# Fitting a helical minibinder to an HMA domain

The site on this HMA domain-containing protein from Methylocystaceae poses a mixed chemical problem. Its strands display valines and backbone groups, while charged and polar side chains surround them. A binder has to cover the nonpolar surface and also compensate the polar groups for the water it displaces.

Target sequence: MIVLDVSGMTCDGCSKSVQSALSARDPDAVVVVNRVARRVSADTTLTAEEAIAAIEAAGYDAQLAVTG

Starting binder, 80 residues: GGGGEMNLEQAEEVVMQYLKQMRAAAKQGDPERVEQLRRQFMDELQRRNPELARQYAESIEQLYEKFKARAEAQRAAMNQ

Predicted starting complex, target first:
Amino acid sequence: MIVLDVSGMTCDGCSKSVQSALSARDPDAVVVVNRVARRVSADTTLTAEEAIAAIEAAGYDAQLAVTG
Amino acid sequence: GGGGEMNLEQAEEVVMQYLKQMRAAAKQGDPERVEQLRRQFMDELQRRNPELARQYAESIEQLYEKFKARAEAQRAAMNQ
Repeated sequence: MIVLDVSGMTCDGCSKSVQSALSARDPDAVVVVNRVARRVSADTTLTAEEAIAAIEAAGYDAQLAVTG
Repeated sequence: GGGGEMNLEQAEEVVMQYLKQMRAAAKQGDPERVEQLRRQFMDELQRRNPELARQYAESIEQLYEKFKARAEAQRAAMNQ
């Protein structure tokens, strides 16, 4: 499971945009978006770098979630 | 903490576990299980942390519709 910090998801349709961006590259992915917490979790064959690139192409900033 | 019933990291794990089970049920051609999992999942989130349940609603609905449709298509293919 990849967990990303994602910012810029301020609209009602942002969850769908992120899900669509990742699903276009991995149709079997489970993609979970929490706009309020600014978190995206994915079970996917994509690497973290590929997932970040897809989300950034959709217009958001993404990076791996920080663990203490 | 357990003071708020469920924190963000716990919710991420629970949400992912249920949605992965929906994906598996879809591959088995079992749309009734996909729907049952959605109900159990939303009930658990709502009881443990209603605010987080609200925050996840969009993702859950989108994936539920995707996996239910796949489950129905798979069942039709298996019954030929």

The binder meets the site with its first and third helices. Each candidate is made from the best design so far, called the parent, and compared with it. All structures and binding effects here are computed rather than measured, so they may be mistaken.

## Ser59Lys/Gln62Asp

On helix 3, Ser59 hydrogen-bonds to target Gln19 and the Val33 backbone and rests against Val32. Binder Gln62 lies against target Lys16 and Gln19.

Predicted affinity decreases sharply. Lys59 only grazes target Val33, and Asp62 has no steady partner. Lysine may be too long for serine's place beside the strand, though the two edits are not separated.

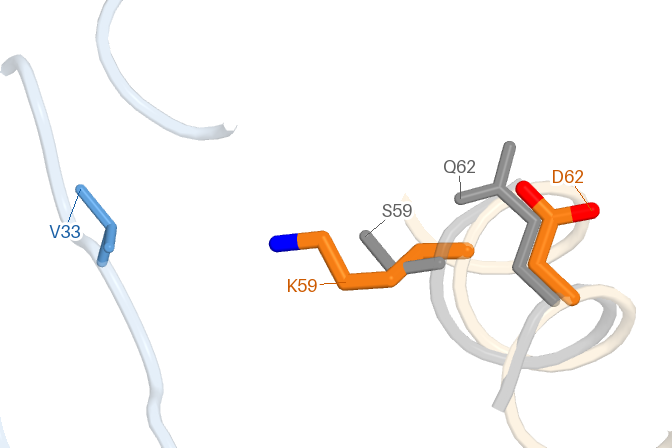
Ser59Lys/Gln62Asp near target Val33, with the old binder laid onto the new pose, old side chains gray, new ones orange and target residues blue. In every panel, a dashed line is a polar contact in that particular model; only those that persist from model to model count as bonds in the text.

## Glu9Ala/Gln62Leu

Glu9, on helix 1, only brushes target Arg39, while Gln62 contacts target Lys16 and Gln19.

The pair is predicted to be tolerated, without gain, so the parent stays. Ala9 loses touch, and Leu62 keeps both neighbors and adds target Ser15. Neither original side chain appears essential.

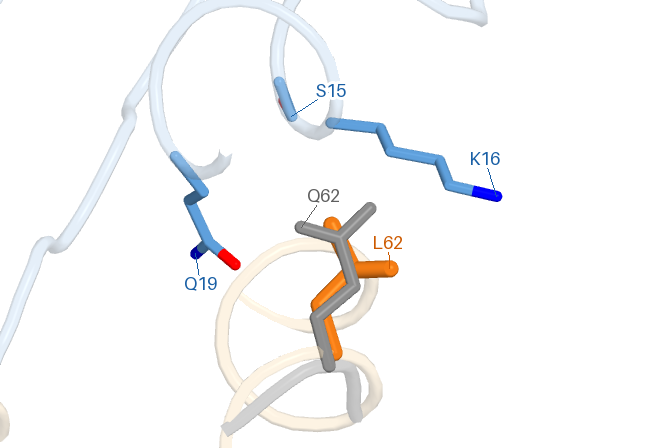
Gln62Leu beside target Ser15, Lys16 and Gln19.

## Gly2Pro/Lys66Tyr

Gly2 sits in the N-terminal loop with no lasting target contact. Lys66, on helix 3, hydrogen-bonds to the backbone of target Pro27.

This candidate is expected to be a stronger binder and becomes the parent. Tyr66 keeps the hydrogen bond and also leans on target Ser23, while Pro2 remains unengaged. The ring plausibly covers more surface, although proline may contribute indirectly.

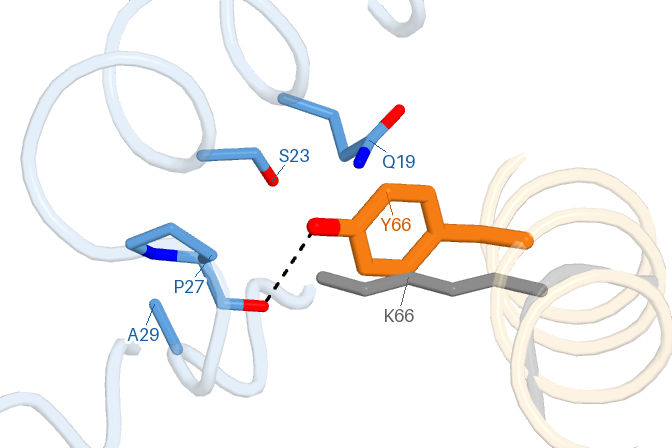
Lys66Tyr among target Gln19, Ser23, Pro27 and Ala29.

## Glu13Asn

Glu13, on helix 1, makes glancing contact with target Met1.

Predicted affinity hardly moves, and the edit is not kept. Asn13 is just as marginal, suggesting that charge matters little here.

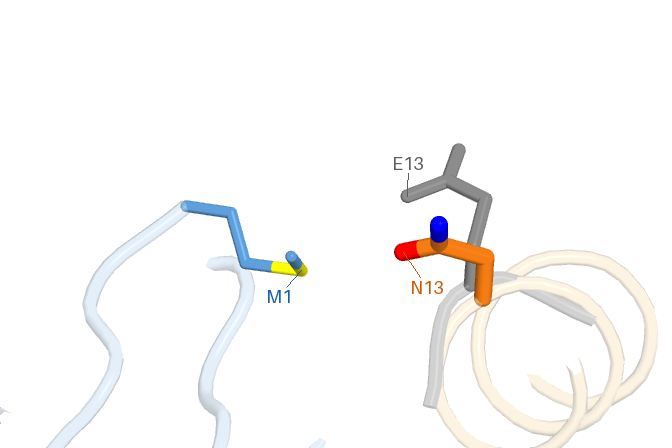
Glu13Asn near target Met1.

## Tyr56Phe

Tyr56, on helix 3, lies against target Val32 and Asn34. The edit removes its hydroxyl.

The change is predicted to be neutral, leaving the parent in place. Phe56 holds both contacts, so the ring probably does most of the work.

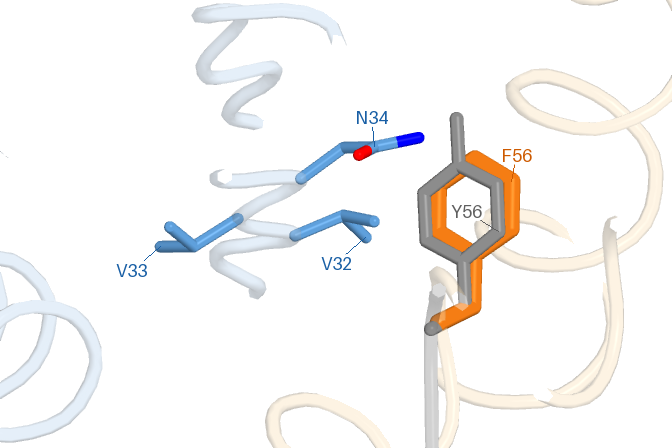
Tyr56Phe beside target Val32, Val33 and Asn34.

## Leu63Met

In the current parent, Leu63 on helix 3 rests against target Gln19.

Predicted affinity increases, and the edit is carried forward. Met63 touches both Gln19 and Val31 of the target. Elsewhere, binder Glu12 and Arg70 gain contacts with target Ser41 and Pro27, respectively. Methionine's longer, unbranched chain likely fits better between the target's helix and strand.

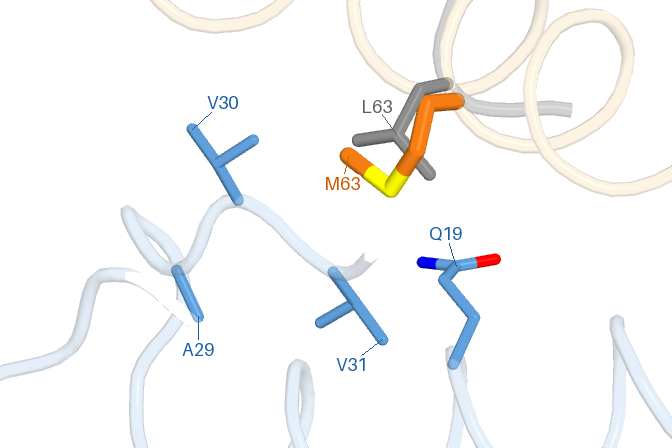
Leu63Met among target Gln19, Ala29, Val30 and Val31.

## Ser59Asn/Met63Leu

Ser59 now touches target Val33 and hydrogen-bonds to its backbone, while Met63 spans target Gln19 and Val31.

The pair is predicted to be severely damaging. Asn59 bonds to the backbones of target Val31 and Val33, but Leu63 loses Val31, and binder Phe67 leaves target Val30. Undoing the methionine probably explains part of the loss, and asparagine's size may add to it. An extra hydrogen bond does not guarantee a better interface.

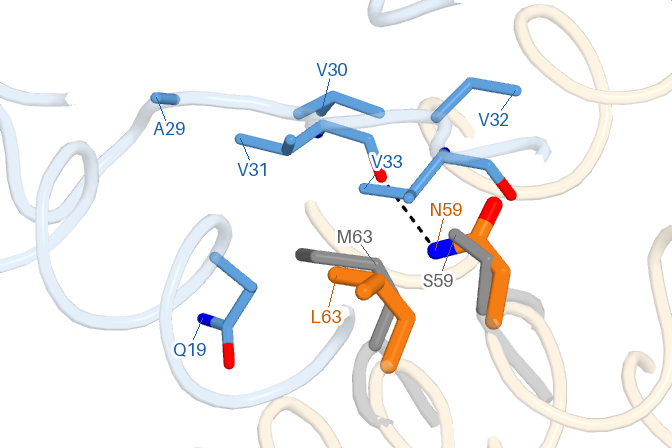
Ser59Asn/Met63Leu beside target Gln19 and Ala29 through Val33.

## Gln55Val/Glu58Trp

On helix 3, Gln55 hydrogen-bonds to target Asn34 and touches Val36. Binder Glu58 hydrogen-bonds to target Ser15 and forms a salt bridge with Arg35.

A weaker binder is expected. Both replacements merely skim the target, and on helix 1, Leu8 loses its contacts and Glu12 its salt bridge to target Arg39. Polar interactions seem to be given up without compensating packing, and either edit could be responsible.

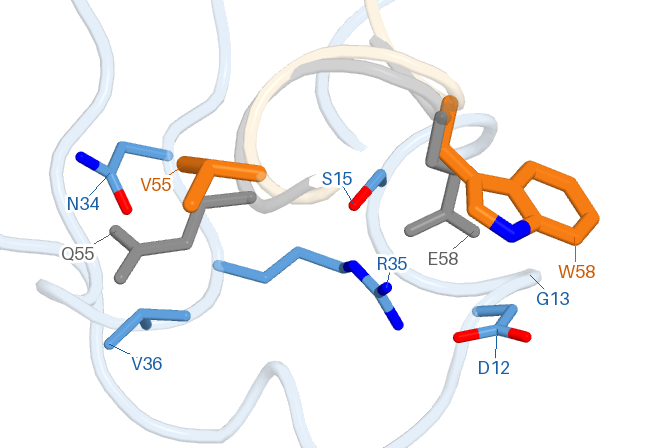
Gln55Val/Glu58Trp near target Asp12, Gly13, Ser15, Asn34, Arg35 and Val36.

## Glu5Pro

Glu5 lies in the N-terminal loop and has no regular target partner.

Predicted affinity is essentially unchanged, so the parent stands. Pro5 makes no steady contact either, and its restricted backbone is presumably easy to accommodate outside a helix.

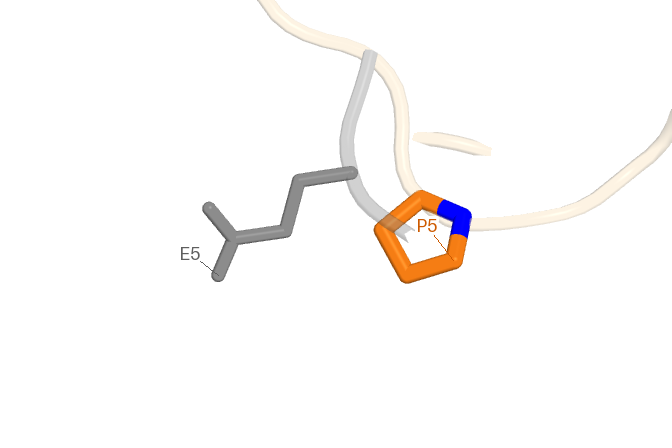
Glu5Pro, with no target residue close enough to draw.

## Val15Trp/Glu58Tyr

Binder Val15, on helix 1, sits against target Val32. Glu58 engages target Ser15 and Arg35.

This candidate is expected to be a much weaker binder. Trp15 still meets Val32, Tyr58 shifts to target Asp12 and Gly13, and binder Leu8 and Glu12 lose packing contacts. The bulky tryptophan may displace helix 1, though its effect is entangled with the tyrosine's.

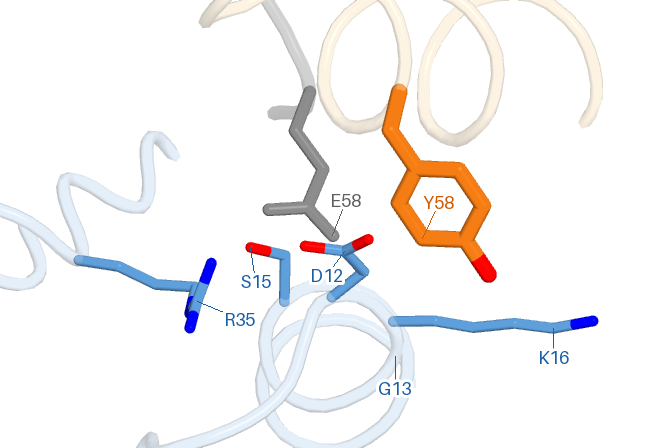
Glu58Tyr near target Asp12, Gly13, Ser15, Lys16 and Arg35.

## Leu8Tyr/Leu19Tyr

Both leucines belong to helix 1. Leu8 touches target Ala37 and Arg39, and Leu19 covers target Val30.

Predicted affinity decreases. Yet Tyr8 adds target Asn34, and Tyr19 adds target Val31 and Val32, so their contacts do not explain the result. Crowding or a buried hydroxyl is a possible cost.

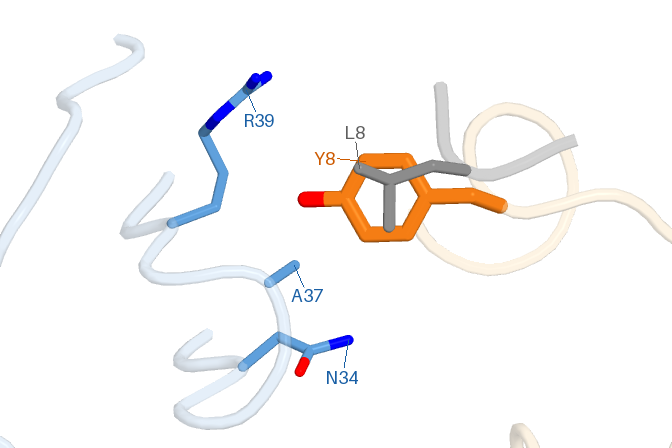
Leu8Tyr beside target Asn34, Ala37 and Arg39.

## Lys27Arg/Ser59Ala

Lys27, on helix 1, forms a salt bridge with target Asp28. Ser59 bonds to the target's Val33 backbone.

The edits are predicted to be tolerated but are not kept. Arg27 preserves the bridge, and Ala59 gives up the hydrogen bond while settling against target Val32. Taken with the lysine and asparagine candidates, this suggests that small size matters more at position 59 than the hydroxyl.

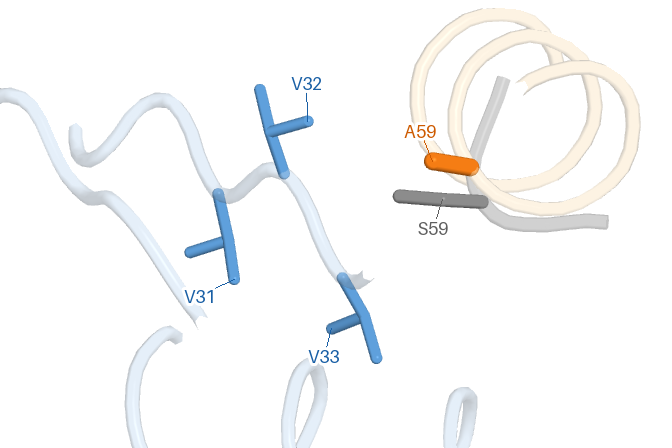
Ser59Ala beside target Val31, Val32 and Val33.

## Lys27Gln

This edit removes the positive charge that Lys27 pairs with target Asp28.

Binding is expected to stay about the same, and the parent remains. Gln27 scarcely reaches the aspartate. The bridge may be worth little because water also stabilizes the separated charges.

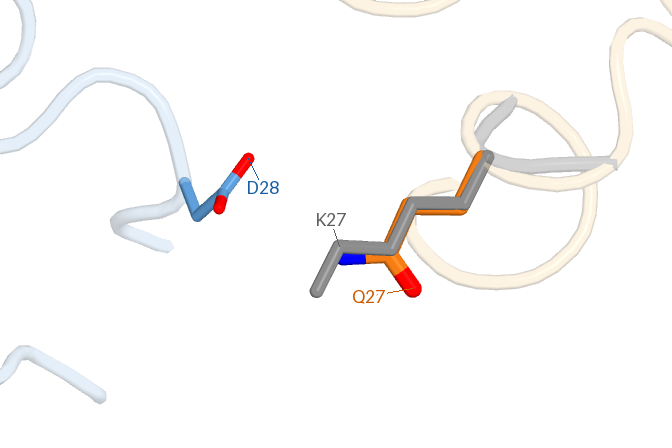
Lys27Gln near target Asp28.

## Leu19Trp/Arg23Tyr

Leu19 and Arg23 of helix 1 both contact target Val30. The arginine also bonds to the target's Asp28 backbone and forms a salt bridge with Asp43.

Predicted affinity falls steeply. Trp19 stays on Val30, and Tyr23 hydrogen-bonds to Asp28 but loses Val30 and Asp43. Tyrosine cannot reproduce arginine's charge and flexible reach, and tryptophan may crowd the strand. Either could account for the drop.

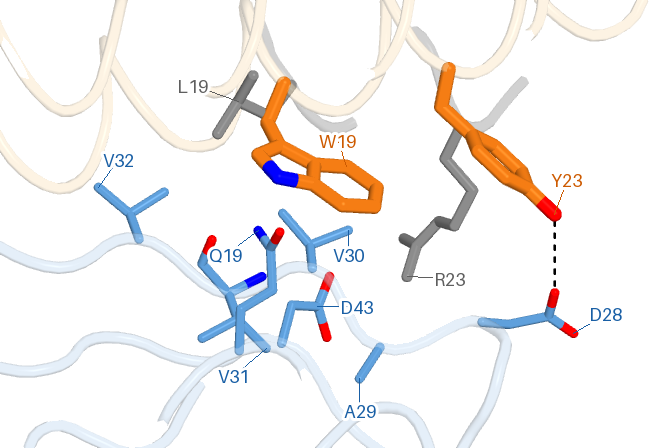
Leu19Trp/Arg23Tyr near target Gln19, Asp28 through Val32, and Asp43.

## Phe41Ala/Gln62Asp

Phe41, on helix 2, has no sustained target contact. Gln62 now rests on target Lys16.

The pair is predicted to be advantageous and gives the new parent. Asp62 hydrogen-bonds to target Ser15 and the Lys16 backbone. Binder Glu65 gains a salt bridge to that lysine, while Glu58 loses its hydrogen bond to the serine.

A short acceptor may suit this target helix, and the earlier Asp62 candidate perhaps suffered from its accompanying Lys59. An indirect benefit from Ala41 cannot be excluded.

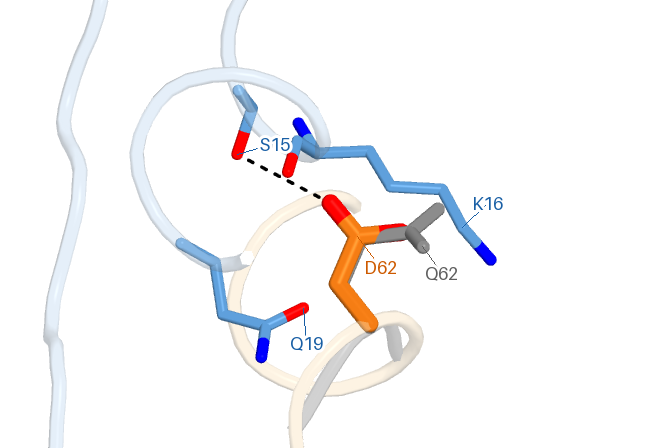
Gln62Asp beside target Ser15, Lys16 and Gln19.

## Lys20Asn

Lys20, on helix 1, lies against target Asp43.

Little changes in predicted affinity, and lysine stays. Asn20 only brushes target Val30 and Asp43, so the original contact appears dispensable.

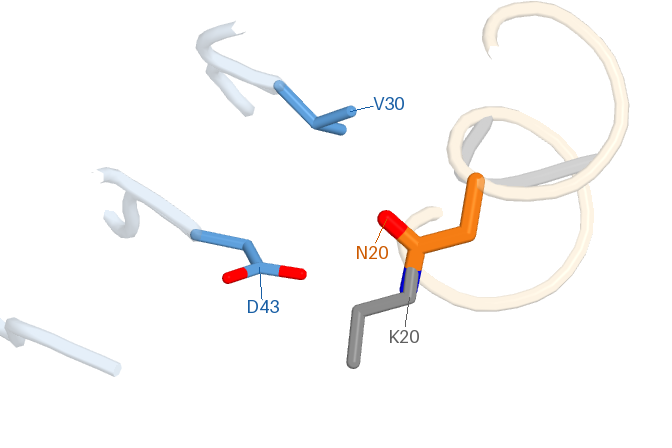
Lys20Asn near target Val30 and Asp43.

## Leu8Ala/Glu58Lys

Leu8 touches target Ala37. Glu58 contacts target Ser15 and pairs with Arg35.

Together the edits are predicted to be tolerated, without displacing the parent. Ala8 disengages, Lys58 makes only faint contacts, and binder Glu65 loses its salt bridge. These interactions seem optional, so losing the Glu58 bridge is unlikely by itself to explain the earlier candidates with aromatics there.

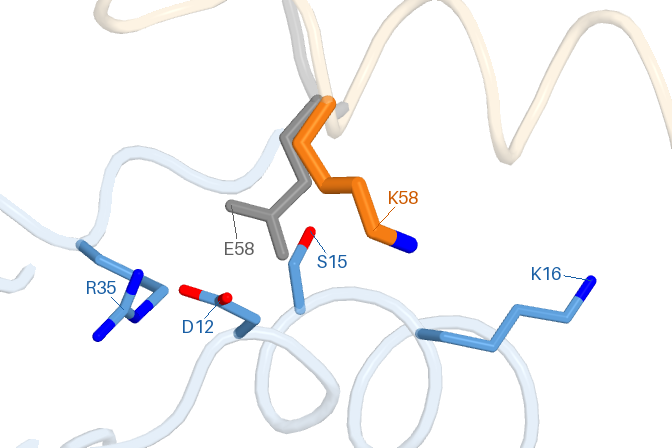
Glu58Lys near target Asp12, Ser15, Lys16 and Arg35.

## Tyr56Phe/Asp62Asn

Tyr56 contacts target Val32 and Asn34, now with a hydrogen bond to the latter. Asp62 bonds to target Ser15 and the Lys16 backbone.

The candidate is expected to bind about as well as the parent, which is retained. Phe56 keeps the ring contacts, and Asn62 still bonds to Ser15 and touches Lys16. Neither the hydroxyl nor the negative charge looks necessary.

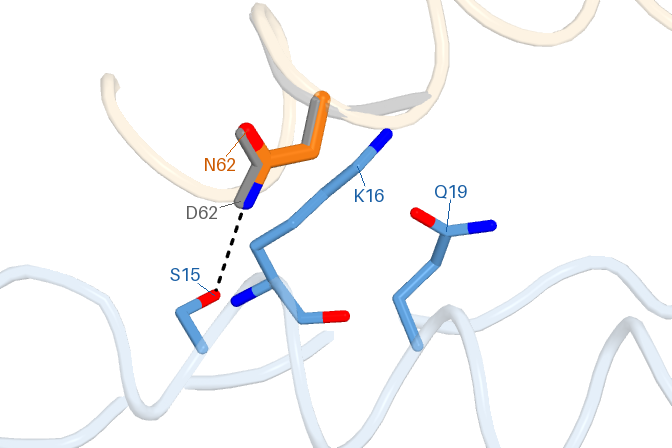
Asp62Asn beside target Ser15, Lys16 and Gln19.

## Val15Arg

Binder Val15 makes a nonpolar contact with target Val32.

The edit is predicted to be highly damaging. Arg15 hardly meets Val32, and neighboring binder Met16 loses its hold on that valine too. As the tryptophan candidate also suggests, this position probably needs a compact side chain, and removing water from a charge would add to the cost.

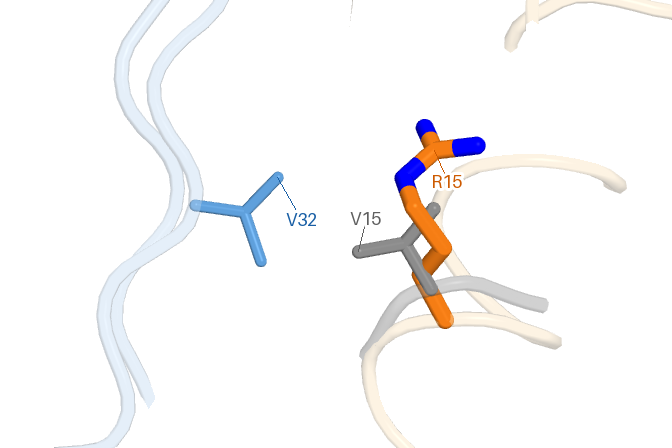
Val15Arg near target Val32.

## The design with Gly2Pro/Phe41Ala/Gln62Asp/Leu63Met/Lys66Tyr

The best design carries these five edits and is expected to be a much stronger binder than the start.

Final sequence: GPGGEMNLEQAEEVVMQYLKQMRAAAKQGDPERVEQLRRQAMDELQRRNPELARQYAESIEDMYEYFKARAEAQRAAMNQ

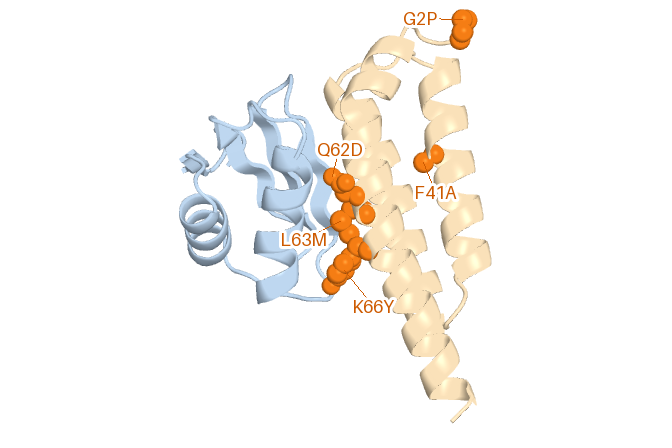
The final complex, with the target pale blue, the binder pale orange and side chains that differ from the start as orange spheres.

## What this target wants from a binder

The predictions favor a closely fitted nonpolar center over target Val30, Val31 and Val32. The binder supplies compact Val15, aliphatic Met16 and Leu19, rings at 56 and 67, and flexible Met63, the only kept edit tested alone. Position 59 does best with a small residue such as serine or alanine.

Around that center, the favored designs keep Arg23 facing target Asp28 and Asp43, and Gln55 facing target Asn34. They place a short polar residue at 62 beside target Ser15 and tyrosine at 66 beside target Ser23 and Pro27, although these preferences all rest on paired edits. Binder charges at 13, 20, 27 and 58 appear negotiable.

The predictions argue against large or charged residues at binder positions 15 and 59 and, less certainly, against aromatics at 19, 23 and 58. At this site, they reward fit more than added bulk or added contacts.